Engineer: The target is a bacterial protein containing a cold-shock domain. Its sequence is: MASGTVKWFNAEKGFGFISHQGNPDLFAHFSAIKSTGFKKLNEGDEVDFDVQQGQNGKGPQATNIVVTKAAPEGSYNSRPQRSNSW

The starting design is a 92-residue helical minibinder: SEAEVRSLIRQARYLASYLRNMIDGGPAHSRYARDLDRYIRTGERLAREFRRLGERAPERIYRRLERLLDRMLALLGALDRIWDAQQAAANQ

A model of the two together, with the target as the first chain:
Amino acid sequence: MASGTVKWFNAEKGFGFISHQGNPDLFAHFSAIKSTGFKKLNEGDEVDFDVQQGQNGKGPQATNIVVTKAAPEGSYNSRPQRSNSW
Amino acid sequence: SEAEVRSLIRQARYLASYLRNMIDGGPAHSRYARDLDRYIRTGERLAREFRRLGERAPERIYRRLERLLDRMLALLGALDRIWDAQQAAANQ
Repeated sequence: MASGTVKWFNAEKGFGFISHQGNPDLFAHFSAIKSTGFKKLNEGDEVDFDVQQGQNGKGPQATNIVVTKAAPEGSYNSRPQRSNSW
Repeated sequence: SEAEVRSLIRQARYLASYLRNMIDGGPAHSRYARDLDRYIRTGERLAREFRRLGERAPERIYRRLERLLDRMLALLGALDRIWDAQQAAANQ
């Protein structure tokens, strides 16, 4: 059981990434969200999850994702980033 | 909108980093590495076009970025299937 913050989530494509302190960001697929209804994450949501550790190149993924504290609706709080250089 | 394009660029960067780690840490297949390199170059080009064109063509860049994300997700699925097949073979 670990906790982290949703970095971003693309609801249309059903995937995103979760920030996990001291670790690489975790891939999150909508099917890993534990919800009986709407399966969506929002940037800034605080979540609990299990880490499925990848082996032989499979990257770490979050499973059994539960939203513990929803980000304020309509709030992205971050300043727009101007980095476009990739 | 411009904000949506910036969001897709950020998403592509994150997904590219994840895919690179998968390819580098697993059975290296030159085809998948070449595909990822091509997708990264496409993303860099679209980001440069976005900076140059700004508001003039956000819809065209948006659609191209969406297709790029679809291709990267397909690559992830292909790598996941290879991984699962190798695990199944090992487990018999």

Where does it sit?

Analyst: On a strand surface bearing the target's aromatic Trp8, Phe15, Phe17 and Phe27. Around them lie the target's Lys13, its loop from Gln55 to Pro60, and its terminal Trp86. All structures and binding outcomes here are computed predictions, not assay results.

Engineer: We compare each mutant with the best design so far, the incumbent. Binder Arg51, in helix 2, grazes target Asn84 and Ser85. Is R51G likely to make the binder stickier?

Analyst: No, likely unchanged, so Arg51 stays. Glycine makes no lasting contact, while binder Asp80 gains a salt bridge to target Lys58 and binder Gln87 a hydrogen bond to target Asn56. The arginine seems to contribute little.

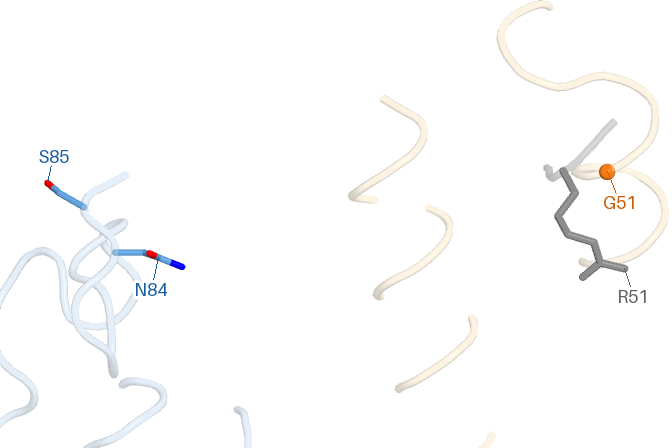
R51G beside target Asn84 and Ser85, with the old side chain gray, the new one orange and target residues blue. These views use one predicted model apiece and draw its polar contacts as dashes; a bond that most other predictions lack is treated as absent in the text.

Engineer: Binder Gln11, in helix 1, rests against target Trp8 and Asn10 and hydrogen-bonds to the latter. Is predicted binding lower or higher after Q11V?

Analyst: Far lower, and the mutant has no reliably predicted placement. Valine is shorter and its side chain cannot hydrogen-bond, so it probably removes a polar anchor.

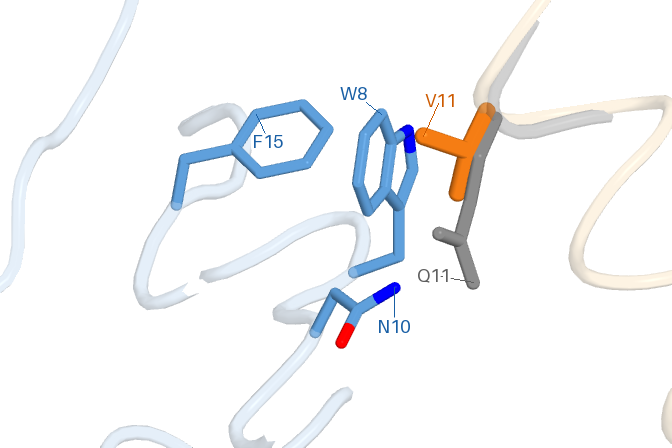
Q11V laid onto the incumbent's pose, with target Trp8, Asn10 and Phe15.

Engineer: Binder Leu73, in helix 3, lies against target Lys13 and Phe15. Judge L73F: does predicted binding drop?

Analyst: Yes, it drops. The pose is too uncertain to read contacts from, but a rigid ring may be too bulky where leucine fits.

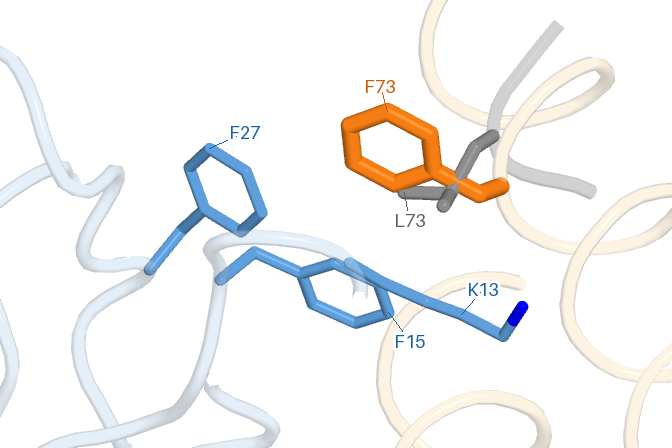
L73F with target Lys13, Phe15 and Phe27.

Engineer: Binder Asp80, also in helix 3, brushes target Lys58 and Gln61. Does D80T disrupt the association?

Analyst: No, association is predicted to be unaffected. Threonine just reaches target Lys58, and binder Ala47 now meets target Trp86. The negative charge appears dispensable, though the incumbent stands.

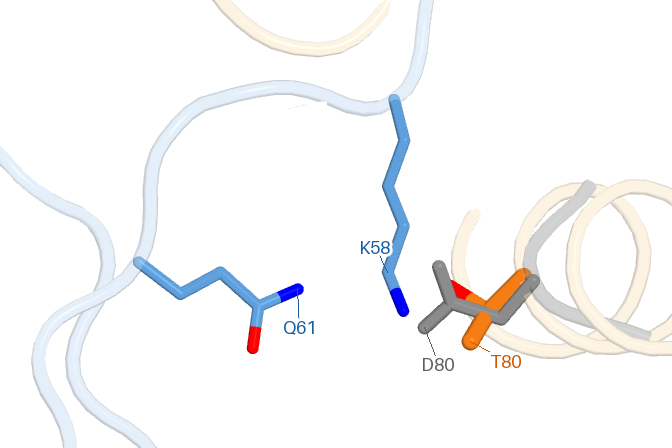
D80T with target Lys58 and Gln61.

Engineer: Binder Glu44, in helix 2, leans on target Trp86. Compare E44K with the incumbent: which is expected to bind more tightly?

Analyst: The E44K mutant, which becomes the incumbent. Lysine still contacts target Trp86, binder Ile40 joins it there, and binder Asp80 forms a salt bridge with target Lys58. A positive charge plausibly suits the electron-rich indole ring better than a negative one.

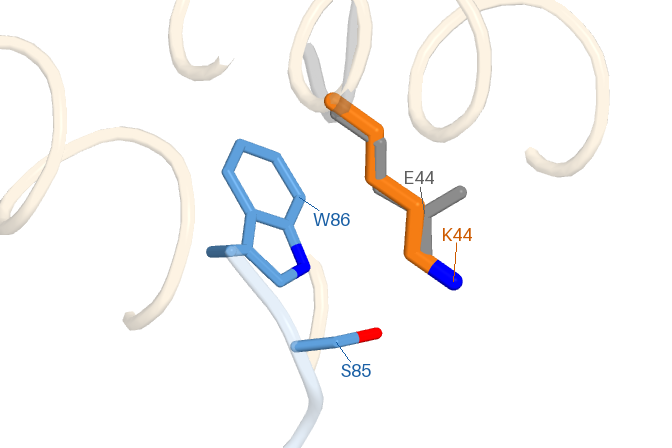
E44K with target Ser85 and Trp86.

Engineer: With binder Lys44 now against target Trp86, is K44R likely to make the binder stickier?

Analyst: No, likely unchanged, so lysine stays. Arginine keeps that contact, although binder Asp80 loses its salt bridge. This suggests that the charge at position 44 matters more than that bridge.

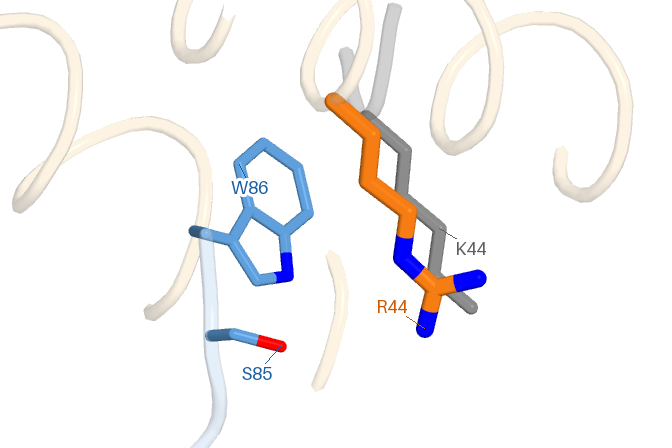
K44R with target Ser85 and Trp86.

Engineer: Binder Gly26, in the loop after helix 1, only skims target Asn56 and Gly57. Is predicted binding lower or higher after G26N?

Analyst: Far higher, and the mutation is carried forward. Asparagine nestles against target Asn56 and hydrogen-bonds to its backbone. Binder Trp83 also bonds to that backbone, and binder His29 meets target Gly57. Securing this loop apparently outweighs the contacts that binder Met22, Glu66 and Asp80 lose with target Lys58, Lys13 and Gln61, respectively.

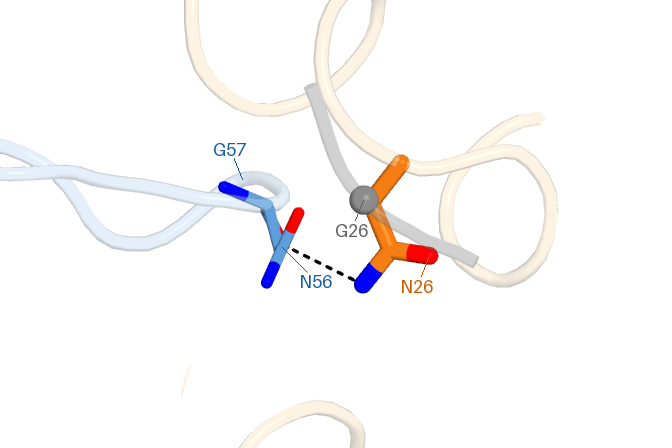
G26N with target Asn56 and Gly57.

Engineer: Binder Tyr18, in helix 1, contacts target Phe17, Phe27, Gly59 and Pro60, hydrogen-bonding to the backbone of the last two. Judge Y18L: does predicted binding drop?

Analyst: Yes, it drops steeply. Leucine touches only target Phe27 and Lys58. Contacts shift elsewhere too: some form, but binder Gly25 and Asn26 lose their hydrogen bonds to the target loop. Tyrosine's ring and hydroxyl probably hold the aromatic surface and the loop together against the binder.

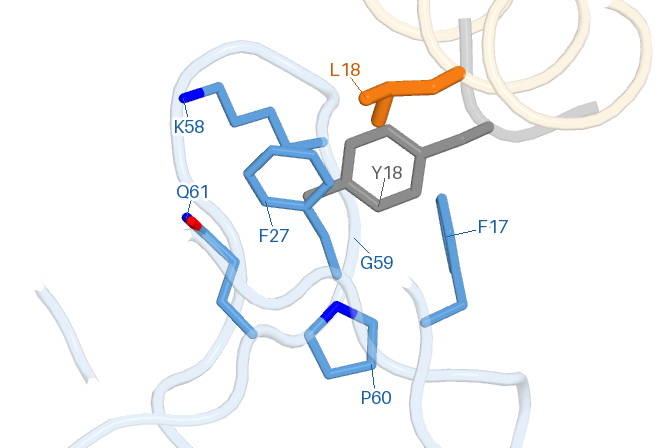
Y18L with target Phe17, Phe27, Lys58, Gly59, Pro60 and Gln61.

Engineer: Binder Arg13, in helix 1, lies against target Trp86. Does R13K disrupt the association?

Analyst: No, modelled association is unaffected, and Arg13 remains. Lysine keeps the contact and adds a hydrogen bond to target Asn84. Either long, positive side chain seems to serve.

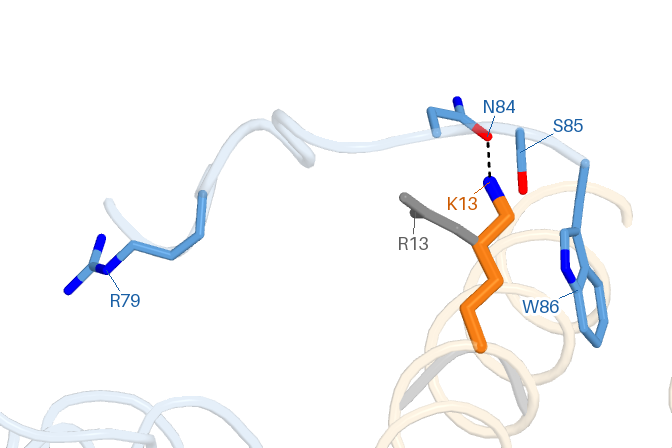
R13K with target Arg79, Asn84, Ser85 and Trp86.

Engineer: Binder Leu15, in helix 1, sits on target Phe15. Which is expected to bind more tightly, L15F or the incumbent?

Analyst: The incumbent. Yet the new ring reaches target Phe15, Phe17 and Phe27, and binder Met22 and Glu66 gain contacts too. The contacts don't explain the loss, though the extra bulk might strain the fit.

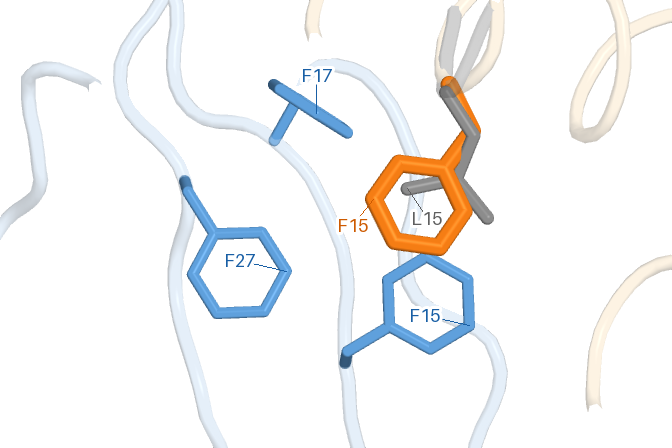
L15F with target Phe15, Phe17 and Phe27.

Engineer: Binder Met22, further along helix 1, touches target Gly57. Is M22V likely to make the binder stickier?

Analyst: No, likely unchanged, so methionine stays. Valine still touches target Gly57, while binder Glu66 gains contacts with target Lys13 and binder Leu73 with target Phe27. A smaller hydrophobic residue appears sufficient.

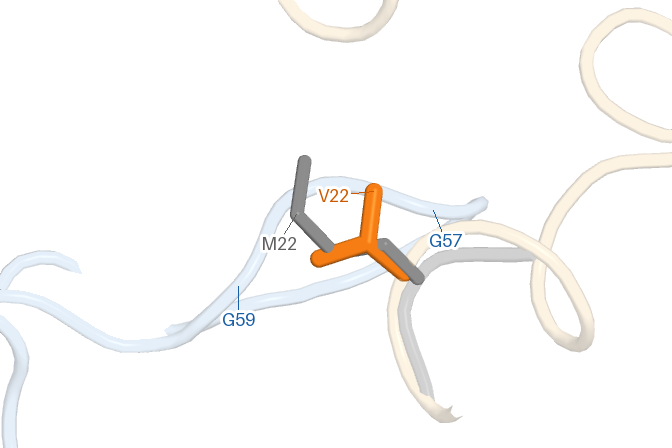
M22V with target Gly57 and Gly59.

Engineer: Binder His29, in helix 2, also rests on target Gly57. Is predicted binding lower or higher after H29T?

Analyst: Lower. Threonine keeps no consistent contact with the target, probably because it is too short to reach the loop.

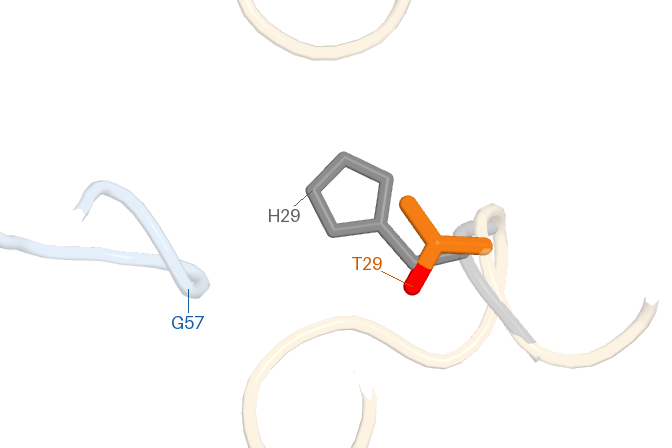
H29T with target Gly57.

Engineer: Binder Tyr14, in helix 1, contacts target Lys7, Trp8 and Phe17 and hydrogen-bonds to that lysine. Judge Y14D: does predicted binding drop?

Analyst: No, it climbs, and this mutant becomes the incumbent. Aspartate forms a salt bridge with target Lys7 and a hydrogen bond to target Trp8, while still touching both aromatic residues. Pairing charges here seems worth more than a large ring.

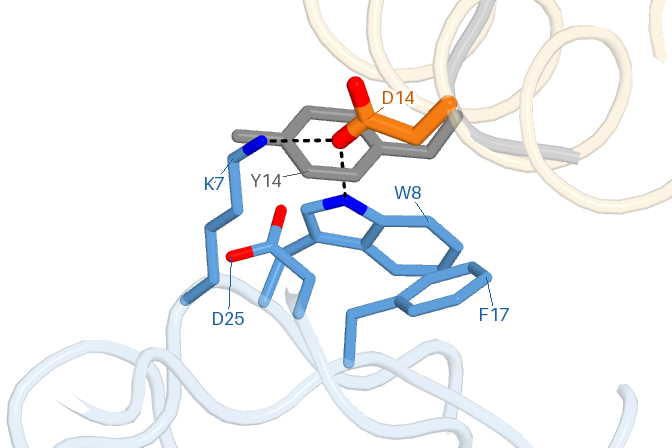
Y14D with target Lys7, Trp8, Phe17 and Asp25.

Engineer: Binder Trp83, in helix 3, lies against target Asn56 and Lys58 and hydrogen-bonds to the target backbone at Gln55 and Asn56. Does W83F disrupt the association?

Analyst: No, computed association is unaffected, and tryptophan stays. Phenylalanine loses the hydrogen bonds but keeps the packing, which suggests that the packing is what counts.

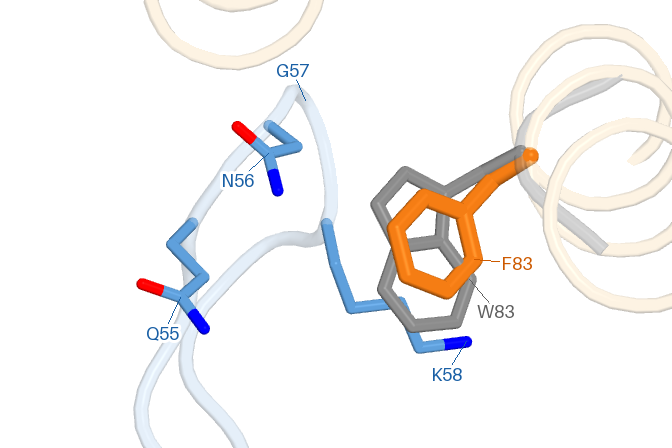
W83F with target Gln55, Asn56, Gly57 and Lys58.

Engineer: Binder Glu66, in helix 3, sits near target Glu12, another negative charge. Which is expected to bind more tightly, E66M or the incumbent?

Analyst: Neither; they look equivalent, so the incumbent stands. Methionine removes the like-charge pairing and contacts target Glu12 and Lys13. The repulsion may have been mild, perhaps offset by that lysine.

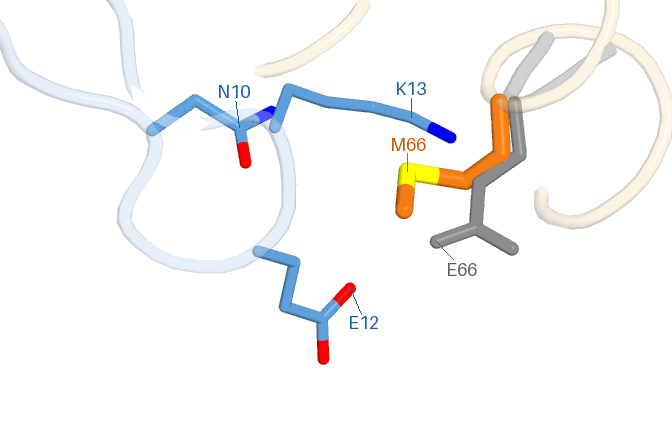
E66M with target Asn10, Glu12 and Lys13.

Engineer: Binder Ile40, in helix 2, presses on target Trp86. Is I40M likely to make the binder stickier?

Analyst: No, likely unchanged, and isoleucine remains. Methionine only grazes the tryptophan, so close packing from this position seems optional.

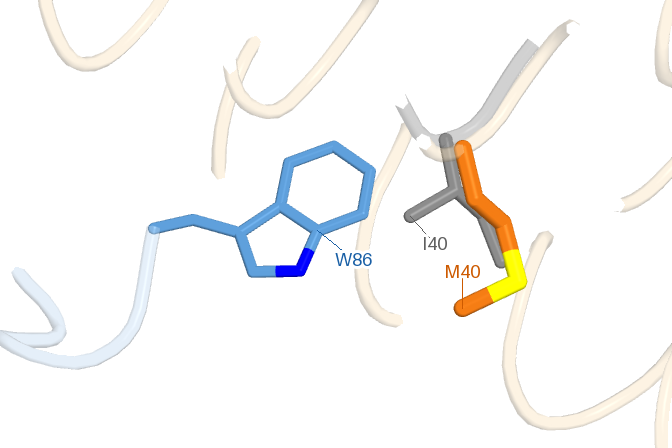
I40M with target Trp86.

Engineer: Binder Tyr62, in helix 3, has no persistent contact with the target. Is predicted binding lower or higher after Y62H?

Analyst: Neither; essentially the same, so tyrosine stays. Histidine makes no lasting contact either, consistent with a position outside the interface.

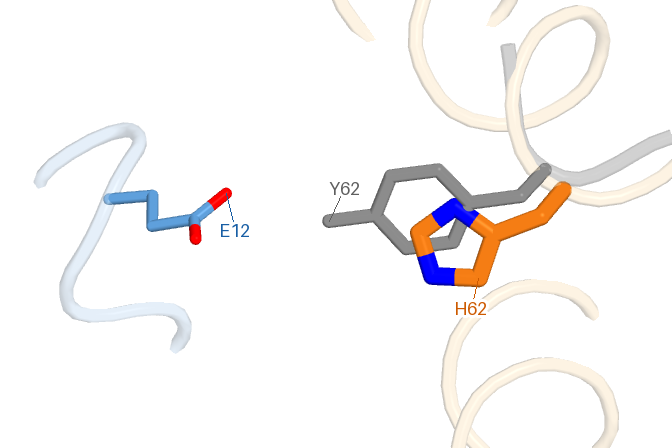
Y62H with target Glu12.

Engineer: Which design is best overall?

Analyst: The one carrying E44K, G26N and Y14D. It is predicted to bind far better than the start, with a confidently modelled interface. Its sequence is: SEAEVRSLIRQARDLASYLRNMIDGNPAHSRYARDLDRYIRTGKRLAREFRRLGERAPERIYRRLERLLDRMLALLGALDRIWDAQQAAANQ

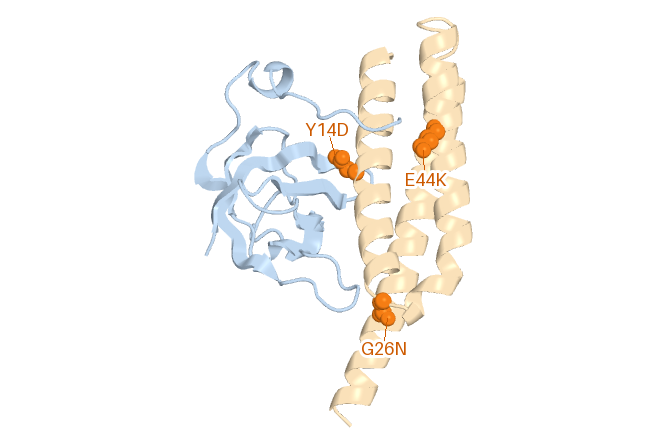
The final complex, with the target pale blue, the binder pale orange and side chains that differ from the start as orange spheres.

Engineer: So what does this target want from a binder?

Analyst: At the target's aromatic surface, the predictions favor binder Gln11 and Tyr18, which combine packing with hydrogen bonds, and leucines at binder positions 15 and 73. Around that core they favor aspartate at 14 facing target Lys7, and lysine or arginine at 44 beside target Trp86. For the target loop around Asn56, they favor binder Asn26 and His29, and accept either tryptophan or phenylalanine at 83.

Binder positions 13, 22, 40, 51, 62, 66 and 80 tolerate the mutations tried. The predictions argue against trading the anchors at 11 and 18 for smaller aliphatic residues, enlarging the leucines at 15 and 73 to phenylalanine, or shortening the side chain at 29.